An aspartate sits on a strand of the target, a DUF6984 family protein from Paraburkholderia, in a site it shares with other acidic side chains, isoleucines and aromatic rings. Facing it is a minibinder of 93 residues.

Target sequence: MLEKNFRPLATIEKNIVMKLISVVDDSENLTRQVESAYVKKIDEYGSLEFYVSEAVSYGNVSGPLVTGQQEDIDTAAISGPYINFILILKAGMISELDIYKDDGEKAVATYDPEKFFLSRGFPPNNQKDAMD

Starting binder sequence: SVPKKAVNIAAEIAEAVHDGDEKKAEEAQEEFEEEATPEEQQEVVDELYKIADQFHVDVSGLPPGATALEVLLAFPPNFSVGFIKTRIKRLIN

This is the structural model for those sequences.
């Protein structure tokens, strides 16, 4: 059942996911899913595949639930691309955390949930259009 | 799995479609067909269909055997190219 590469979430991974679900009402089922989840890294950005068993679903929601966005550039004078963190559900169960930048490049900044701008669903490619 | 060079060309198709550059998109699709086996091309197409399903993009109008370019053109023009490129990069061997 559980593959060799699956493990509980690391502290930073848990902090990221808990920050993401904080924007969602009635998130107790999602919190319990995170607490019991096993994950496997699936790319160089640290995107995660989730294995959640023995947990109550969050309704029957499928698709992107919530996105966190963190600026990859640490200067106020330069608008940089966002690092995006999308939590994807399948039939009410956390299925995947996708991490990517709007330009498709590797993130430079350290991931910090305290810097996230949170939104429901999947953001458009706004960073390219926002500033020069 | 897909060779890195072929994945990079597939990413070029996605970027050209995002930019609205029809000529560049067509040229990148032709190069993709030269550099990738039919099986490798299908792996990219399958990943694009998986994304479409996850994000509720309507691809029901596409025929069997649709190319990567044809699938990408079904996506909304504001769909994140960075996301697509990141997903395609997972296919690298």
């Amino acid at each position: 059942m559980l593959e060799k590469n699956f493990r509980p979430l690391a502290t930073i991974e848990k902090n990221i996911v808990m920050k993401l679900i904080s924007v969602v009402d009635d998130s107790e089922n999602l919190t319990r899913q995170v607490e019991s989840a096993y994950v496997k890294k699936i790319d160089e950005y640290g995107s995660l595949e989730f294995y959640v068993s023995e947990a109550v679903s969050y309704g029957n929601v499928s698709g992107p639930l919530v996105t966190g966005q963190q600026e990859d550039i640490d200067t106020a004078a330069i608008s940089g691309p966002y690092i995006n963190f999308i939590l994807i559900l399948k039939a009410g169960m956390i299925s995947e955390l996708d991490i990517y930048k709007d330009d498709g490049e590797k993130a430079v900044a350290t991931y910090d949930p305290e810097k996230f701008f949170l939104s429901r669903g999947f953001p458009p490619n706004n960073q390219k259009d926002a500033m020069d | 799995s897909v060779p890195k060079k072929a994945v990079n060309i597939a990413a070029e198709i996605a970027e050209a479609v995002h930019d609205g550059d029809e000529k560049k998109a067509e040229e990148a699709q032709e190069e993709f067909e030269e550099e990738a086996t039919p099986e490798e091309q299908q792996e990219v197409v399958d990943e694009l269909y998986k994304i479409a399903d996850q994000f509720h993009v309507d691809v029901s109008g596409l025929p069997p055997g649709a190319t990567a370019l044809e699938v990408l053109l079904a996506f909304p023009p504001n769909f994140s190219v960075g996301f697509i490129k990141t997903r395609i990069k997972r296919l690298i061997n």

Every structure and every effect on binding described here is computed, not measured.

At the start, the binder's fifth helix lays F83 and T86 against target Y100 and points R87 and R90 toward that aspartate, target D98. From the third helix, binder F55 rests on target P64, I88 and F122. Each variant is made from the best design so far, called the reference, and compared with it.

## G82P/F83S

If we make G82P/F83S, do we lose affinity? Yes, predicted affinity falls sharply. In the fifth helix, binder G82 shares a backbone hydrogen bond with target D102, while F83 covers target I86, D98 and Y100. Proline, which has no amide hydrogen, touches Y100 and D102 without that bond, and the small serine reaches only Y100. Binder K89 also loses its bond to target G104. Either substitution could be responsible.

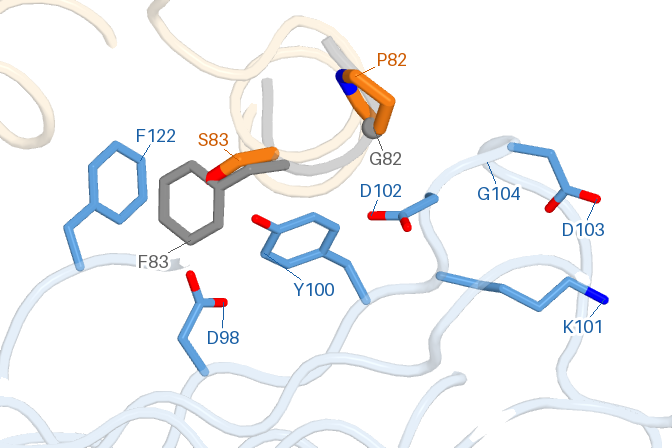
G82P/F83S near target D98, Y100 and D102, with old side chains in gray, new ones in orange and target residues in blue. Each close-up shows one of several predicted models, with close polar atoms joined by dashes; the text follows the consensus of the predictions, so the two can differ.

## R90K

Is R90K a good idea or a bad idea for binding? A bad idea; predicted binding drops steeply. Binder R90 lies against target I42 and D43, forms salt bridges with D43, E96 and D98, and hydrogen bonds to S47. With lysine, the binder cannot be placed reliably. The charge is unchanged, so what matters is probably arginine's broad guanidinium group, which can bond in several directions at once.

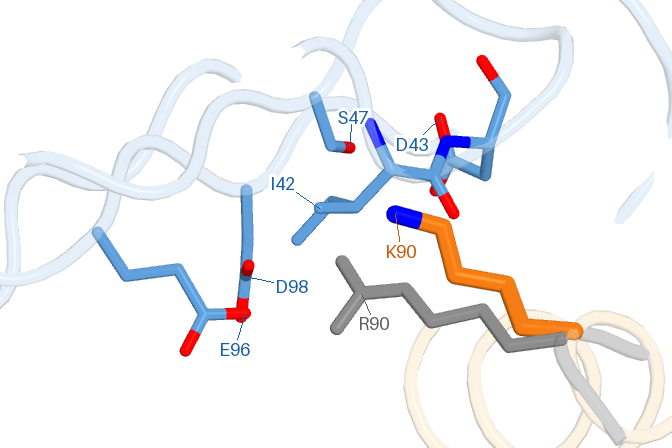
R90K laid onto the earlier design's pose, with target D43, S47, E96 and D98.

## F83Y

Does F83Y weaken binding? No, it is predicted to strengthen it. The ring still rests on target D98 and Y100, and the added hydroxyl forms a hydrogen bond to D98. Tyrosine seems to suit a spot where a carboxylate borders a nonpolar surface. This variant becomes the reference.

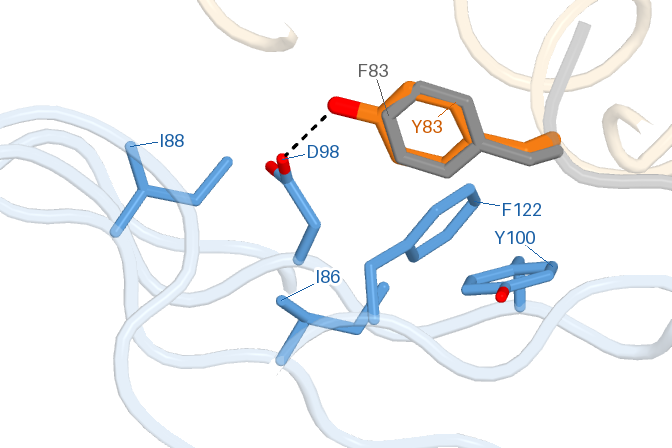
F83Y among target I86, D98, Y100 and F122.

## D53E/S80P

Good or bad for binding: D53E/S80P? Good, by prediction. Binder position 53, in the third helix, has no lasting contact with either side chain. In the loop before the fifth helix, S80 hydrogen bonds to target D102, whereas P80 leans on target Y100. Proline may also stiffen the loop, but neither substitution is tested alone. Both are carried forward.

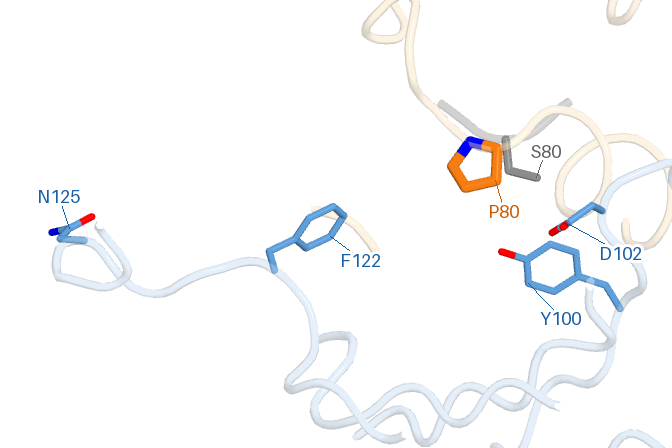
S80P beside target Y100, D102 and F122.

## R90Y

If we put in R90Y, do we lose affinity? Yes, the predicted loss is large, and the modelled complex becomes uncertain. Tyrosine can donate a hydrogen bond, but a neutral ring presumably cannot replace arginine's salt bridges to target D43, E96 and D98.

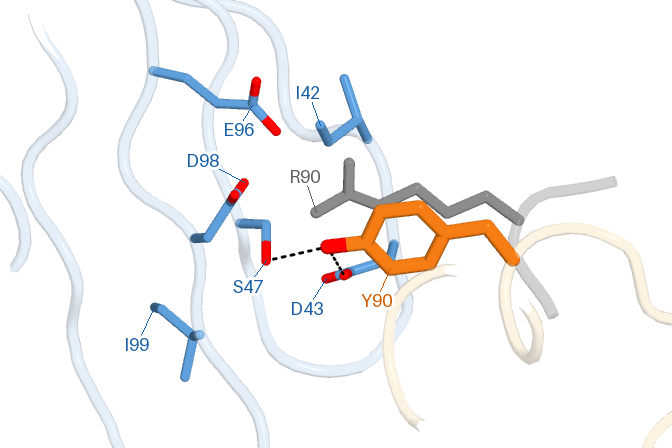
R90Y with target I42, D43, E96 and D98.

## E34K/T37S

What about E34K/T37S: good idea or bad? Neither, really. Predicted binding holds steady. Binder positions 34, in the second helix, and 37, in a loop, make no stable contact with the target before or after, which probably explains why even a charge reversal passes unnoticed. The reference stays as it is.

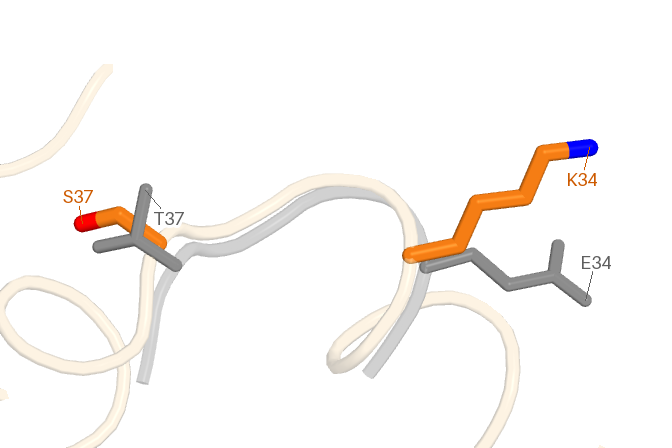
E34K/T37S, with no target residue close enough to be drawn.

## Y83L/K85H

Does Y83L/K85H weaken binding? Yes, the prediction says it does. In the reference, binder Y83 contacts target I86, D98 and Y100; leucine keeps only Y100 and cannot hydrogen bond to D98. Binder K85 bonds to the backbone of target D103, while histidine merely grazes D103 and G104. A new salt bridge from binder R87 to target E96 apparently does not make up for these losses.

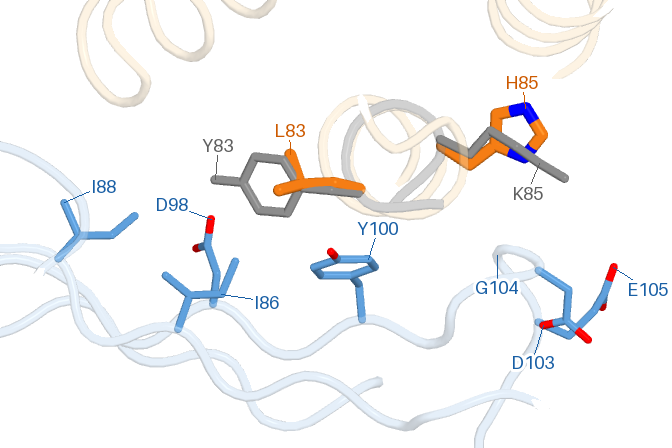
Y83L/K85H near target I86, D98, Y100 and D103.

## F55H/K89H

Is F55H/K89H good or bad for binding? Good: computed affinity rises. Binder H55 keeps the phenylalanine's contacts with target P64 and F122 but gives up I86 and I88, and H89 loses the lysine's bond to the backbone of target G104. Elsewhere, binder Y83 gains target F122, and binder P80 leaves target Y100. These contacts, mostly losses, do not readily explain the gain. Both substitutions join the reference.

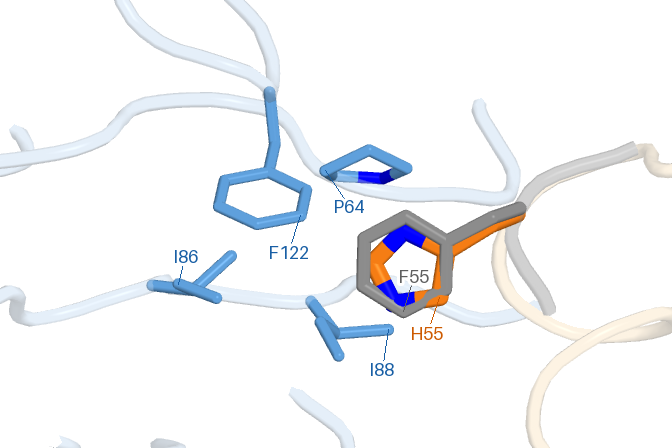
F55H beside target P64, I86, I88 and F122.

## R90D

Do we lose affinity if we make R90D? Yes, predicted affinity falls a long way. Aspartate keeps none of the arginine's contacts, and the binder is modelled in a different pose. Repulsion from target D43, E96 and D98 plausibly adds to the cost of the missing salt bridges.

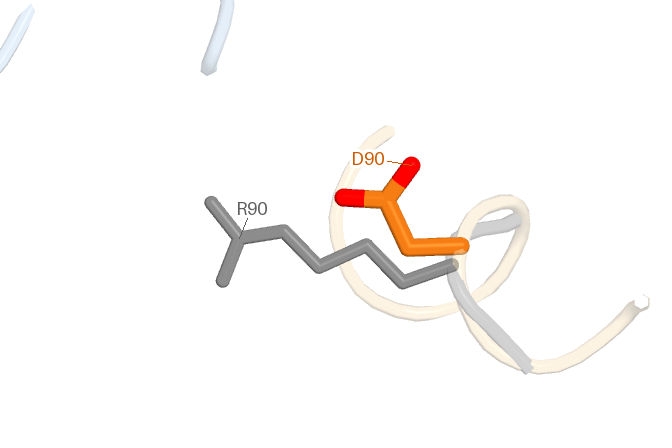
R90D with the old binder laid onto the new pose and no target residue close enough to be drawn.

## Y83W

Good idea or bad idea for binding: Y83W? A bad one; modelled binding is far weaker, and no dependable pose emerges. Binder Y83 fits among target I86, Y100 and F122 while bonding to D98. Tryptophan is bulkier and lacks the hydroxyl, so it may spoil both the fit and the bond.

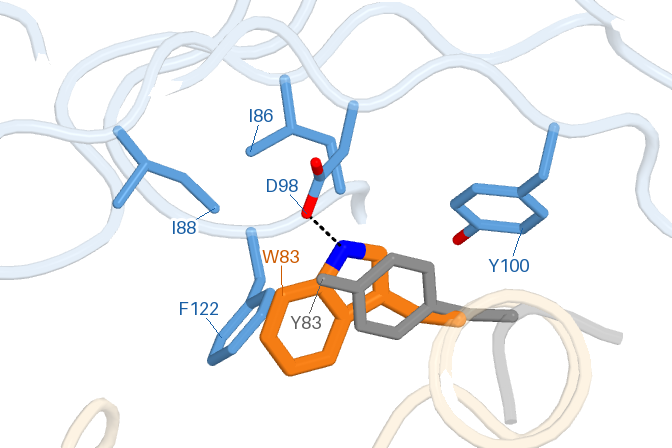
Y83W among target I86, D98, Y100 and F122.

## Y83F/R87I

Does Y83F/R87I weaken binding? Yes, severely, according to the prediction. In the reference, both binder residues hold target D98, Y83 by a hydrogen bond and R87, one helical turn along, by a salt bridge. Neither replacement can do that, and the binder's placement becomes doubtful. This pair alone cannot tell us which loss matters more.

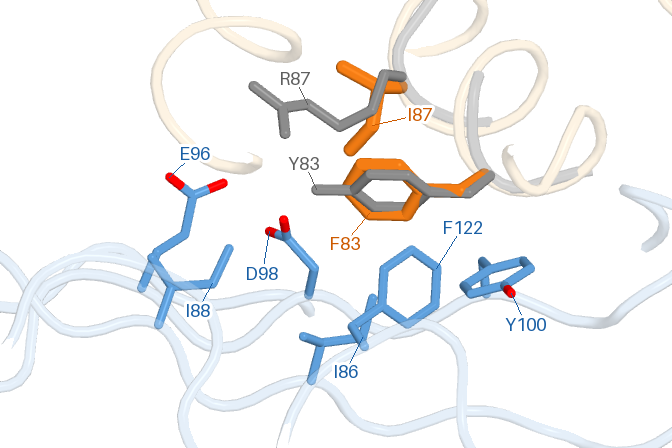
Y83F/R87I laid onto the earlier design's pose, with target E96, D98 and Y100.

## Y83F

Good or bad for binding: Y83F by itself? Bad, by a wide predicted margin, with no trustworthy pose. Only the hydroxyl is removed, which points to its bond with target D98. Yet the starting design does dock with F83, so the substitutions adopted since may have made the binder more dependent on that bond.

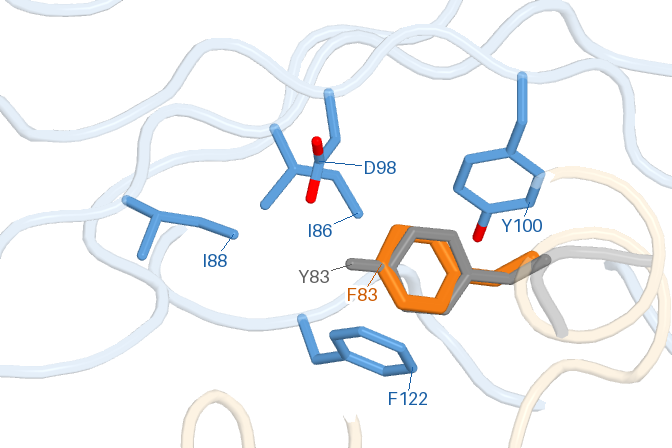
Y83F with target I86, D98, Y100 and F122.

## G82K

If we make G82K, do we lose affinity? No, predicted affinity is kept. In the current reference, binder G82 only brushes the target, whereas lysine lies along target Y100, D102, D103 and G104. Binder K50 and R87 gain salt bridges to target E96, and binder Q54 meets target I88, but binder F79 loses target F122. The added contacts bring no clear benefit, so the reference keeps its glycine.

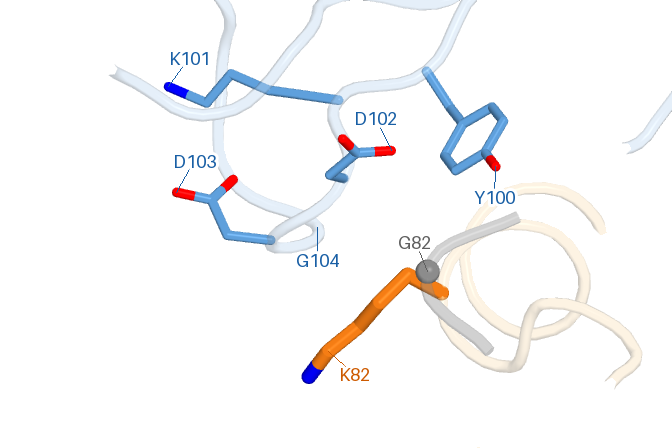
G82K alongside target Y100, D102, D103 and G104.

## R90M

And R90M, good idea or bad? Bad; binding is expected to drop heavily, and the binder finds no convincing position. Methionine is long and flexible enough to mimic arginine's stem against target I42, but it has no charged tip for D43, E96 and D98. Length alone does not seem to be enough.

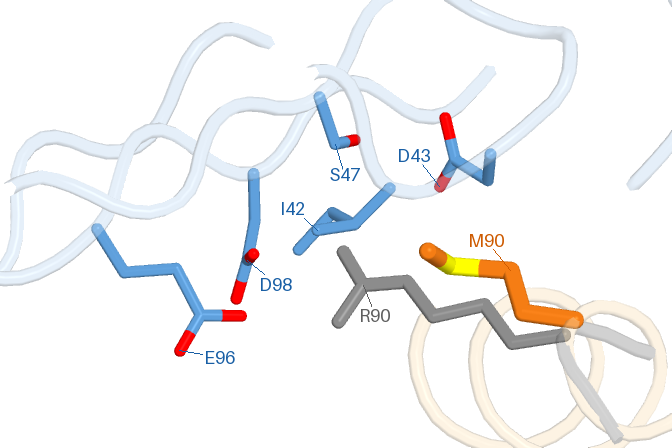
R90M laid onto the earlier design's pose, with target I42, D43, E96 and D98.

## F79Y/R90V

Is binding weakened by F79Y/R90V? Yes, it is predicted to be much weaker. Binder F79, in a loop, rests on target F122, and the variant's pose is too uncertain to show what tyrosine does there. The short, nonpolar valine cannot pair with the target's acids. Given the single substitutions at 90, it is the likelier cause, though F79Y is not tested separately.

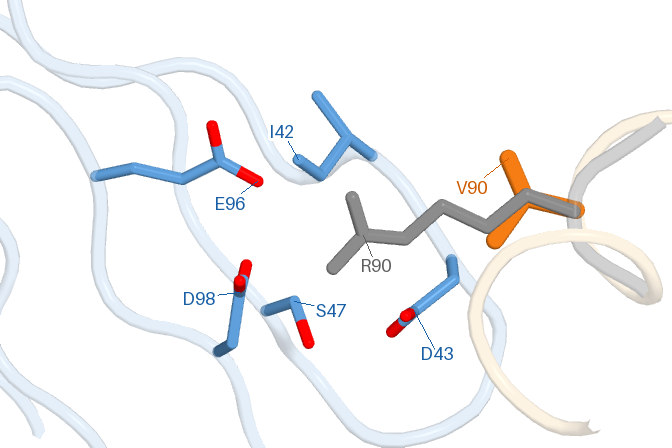
R90V laid onto the earlier design's pose, with target D43, S47, E96 and D98.

## P80Q/R87L

Is P80Q/R87L good or bad for binding? Very bad, as computed, and the arrangement of the complex is unclear. In the reference, binder P80 sits against target F122 and P123, and binder R87 pairs with target D98. Glutamine may loosen the loop, and leucine removes the charge, but we cannot separate their effects.

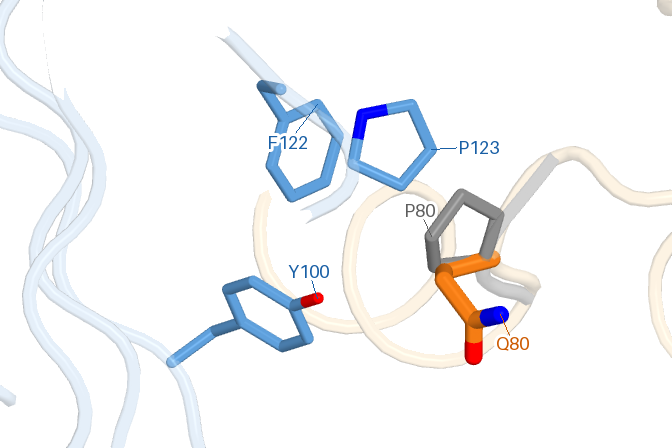
P80Q laid onto the earlier design's pose, with target Y100, F122 and P123.

## Y83N/R90L

If we try Y83N/R90L, do we lose affinity? Yes, predicted affinity plunges, leaving no reliable pose. Asparagine is probably too short to span the tyrosine's contacts with target I86, D98, Y100 and F122, and leucine cannot form the arginine's salt bridges. Both binder positions are sensitive on their own, so either change might suffice.

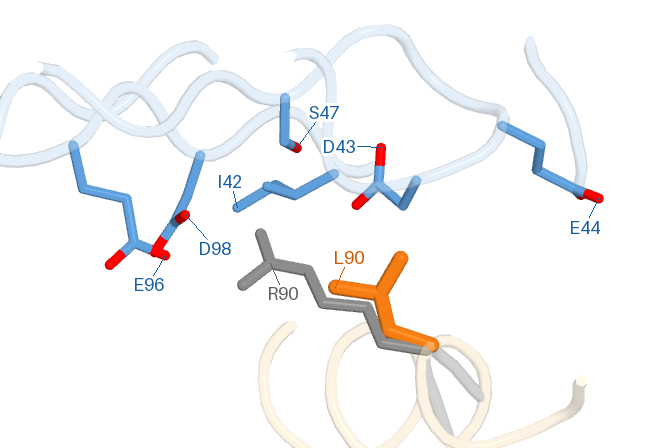
R90L laid onto the earlier design's pose, with target I42, D43, E96 and D98.

## T86W

Is T86W a good or a bad idea for binding? A bad idea; the predicted drop is large. Binder T86, in the fifth helix, tucks against target Y45 and Y100. With tryptophan, the binding position is no longer well defined. The large ring likely lacks room there and holds the helix away from the target.

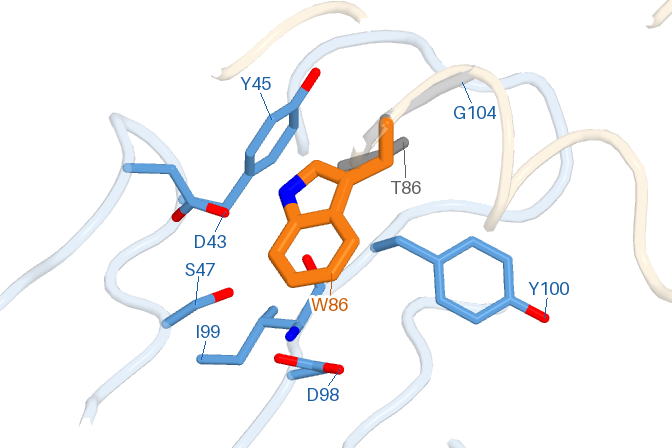
T86W laid onto the earlier design's pose, with target Y45, D98 and Y100.

## What this target wants

The best design is the reference reached with F55H/K89H, which altogether carries D53E/F55H/S80P/F83Y/K89H. It is predicted to bind far better than the start, and its interface is modelled with confidence.

Final binder sequence: SVPKKAVNIAAEIAEAVHDGDEKKAEEAQEEFEEEATPEEQQEVVDELYKIAEQHHVDVSGLPPGATALEVLLAFPPNFPVGYIKTRIHRLIN

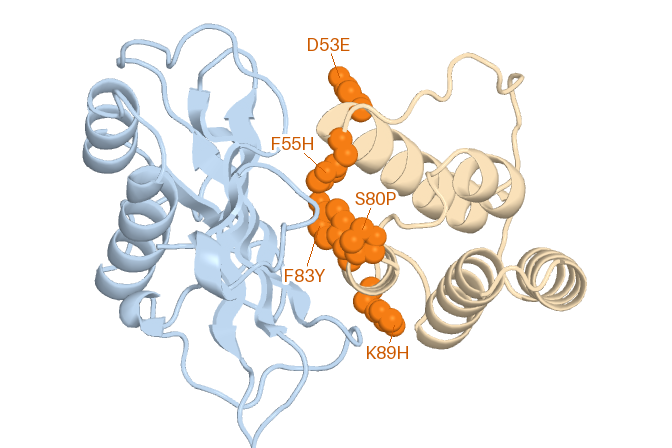
The whole final complex, with the target in pale blue, the binder in pale orange and the side chains that differ from the start as orange spheres.

The predictions favor a helix face, made of binder positions 83, 86, 87 and 90, built around target D98. Position 90 needs arginine to engage target D43, S47, E96 and D98; no replacement tried, even lysine, stands in for it. Position 83 does best with tyrosine, whose ring packs on target I86, Y100 and F122 while its hydroxyl bonds to D98. At 86, compact threonine is strongly preferred to tryptophan. Arginine at 87 also pairs with D98 and looks worth keeping, although it is never changed alone.

Around this core, binder H55, F79 and P80 cover the target's nonpolar patch of P64, F122 and P123, while binder Q54 and H56 hydrogen bond to target E96 and the backbone of S62. H55 and P80 each arrive with another substitution, so their individual worth is unknown.

The predictions argue against neutral or acidic side chains facing the target's acids at 90, against tryptophan at 83 or 86, and against removing the hydroxyl at 83. They favor side chains that match this site in both shape and hydrogen bonding over ones that simply add contact.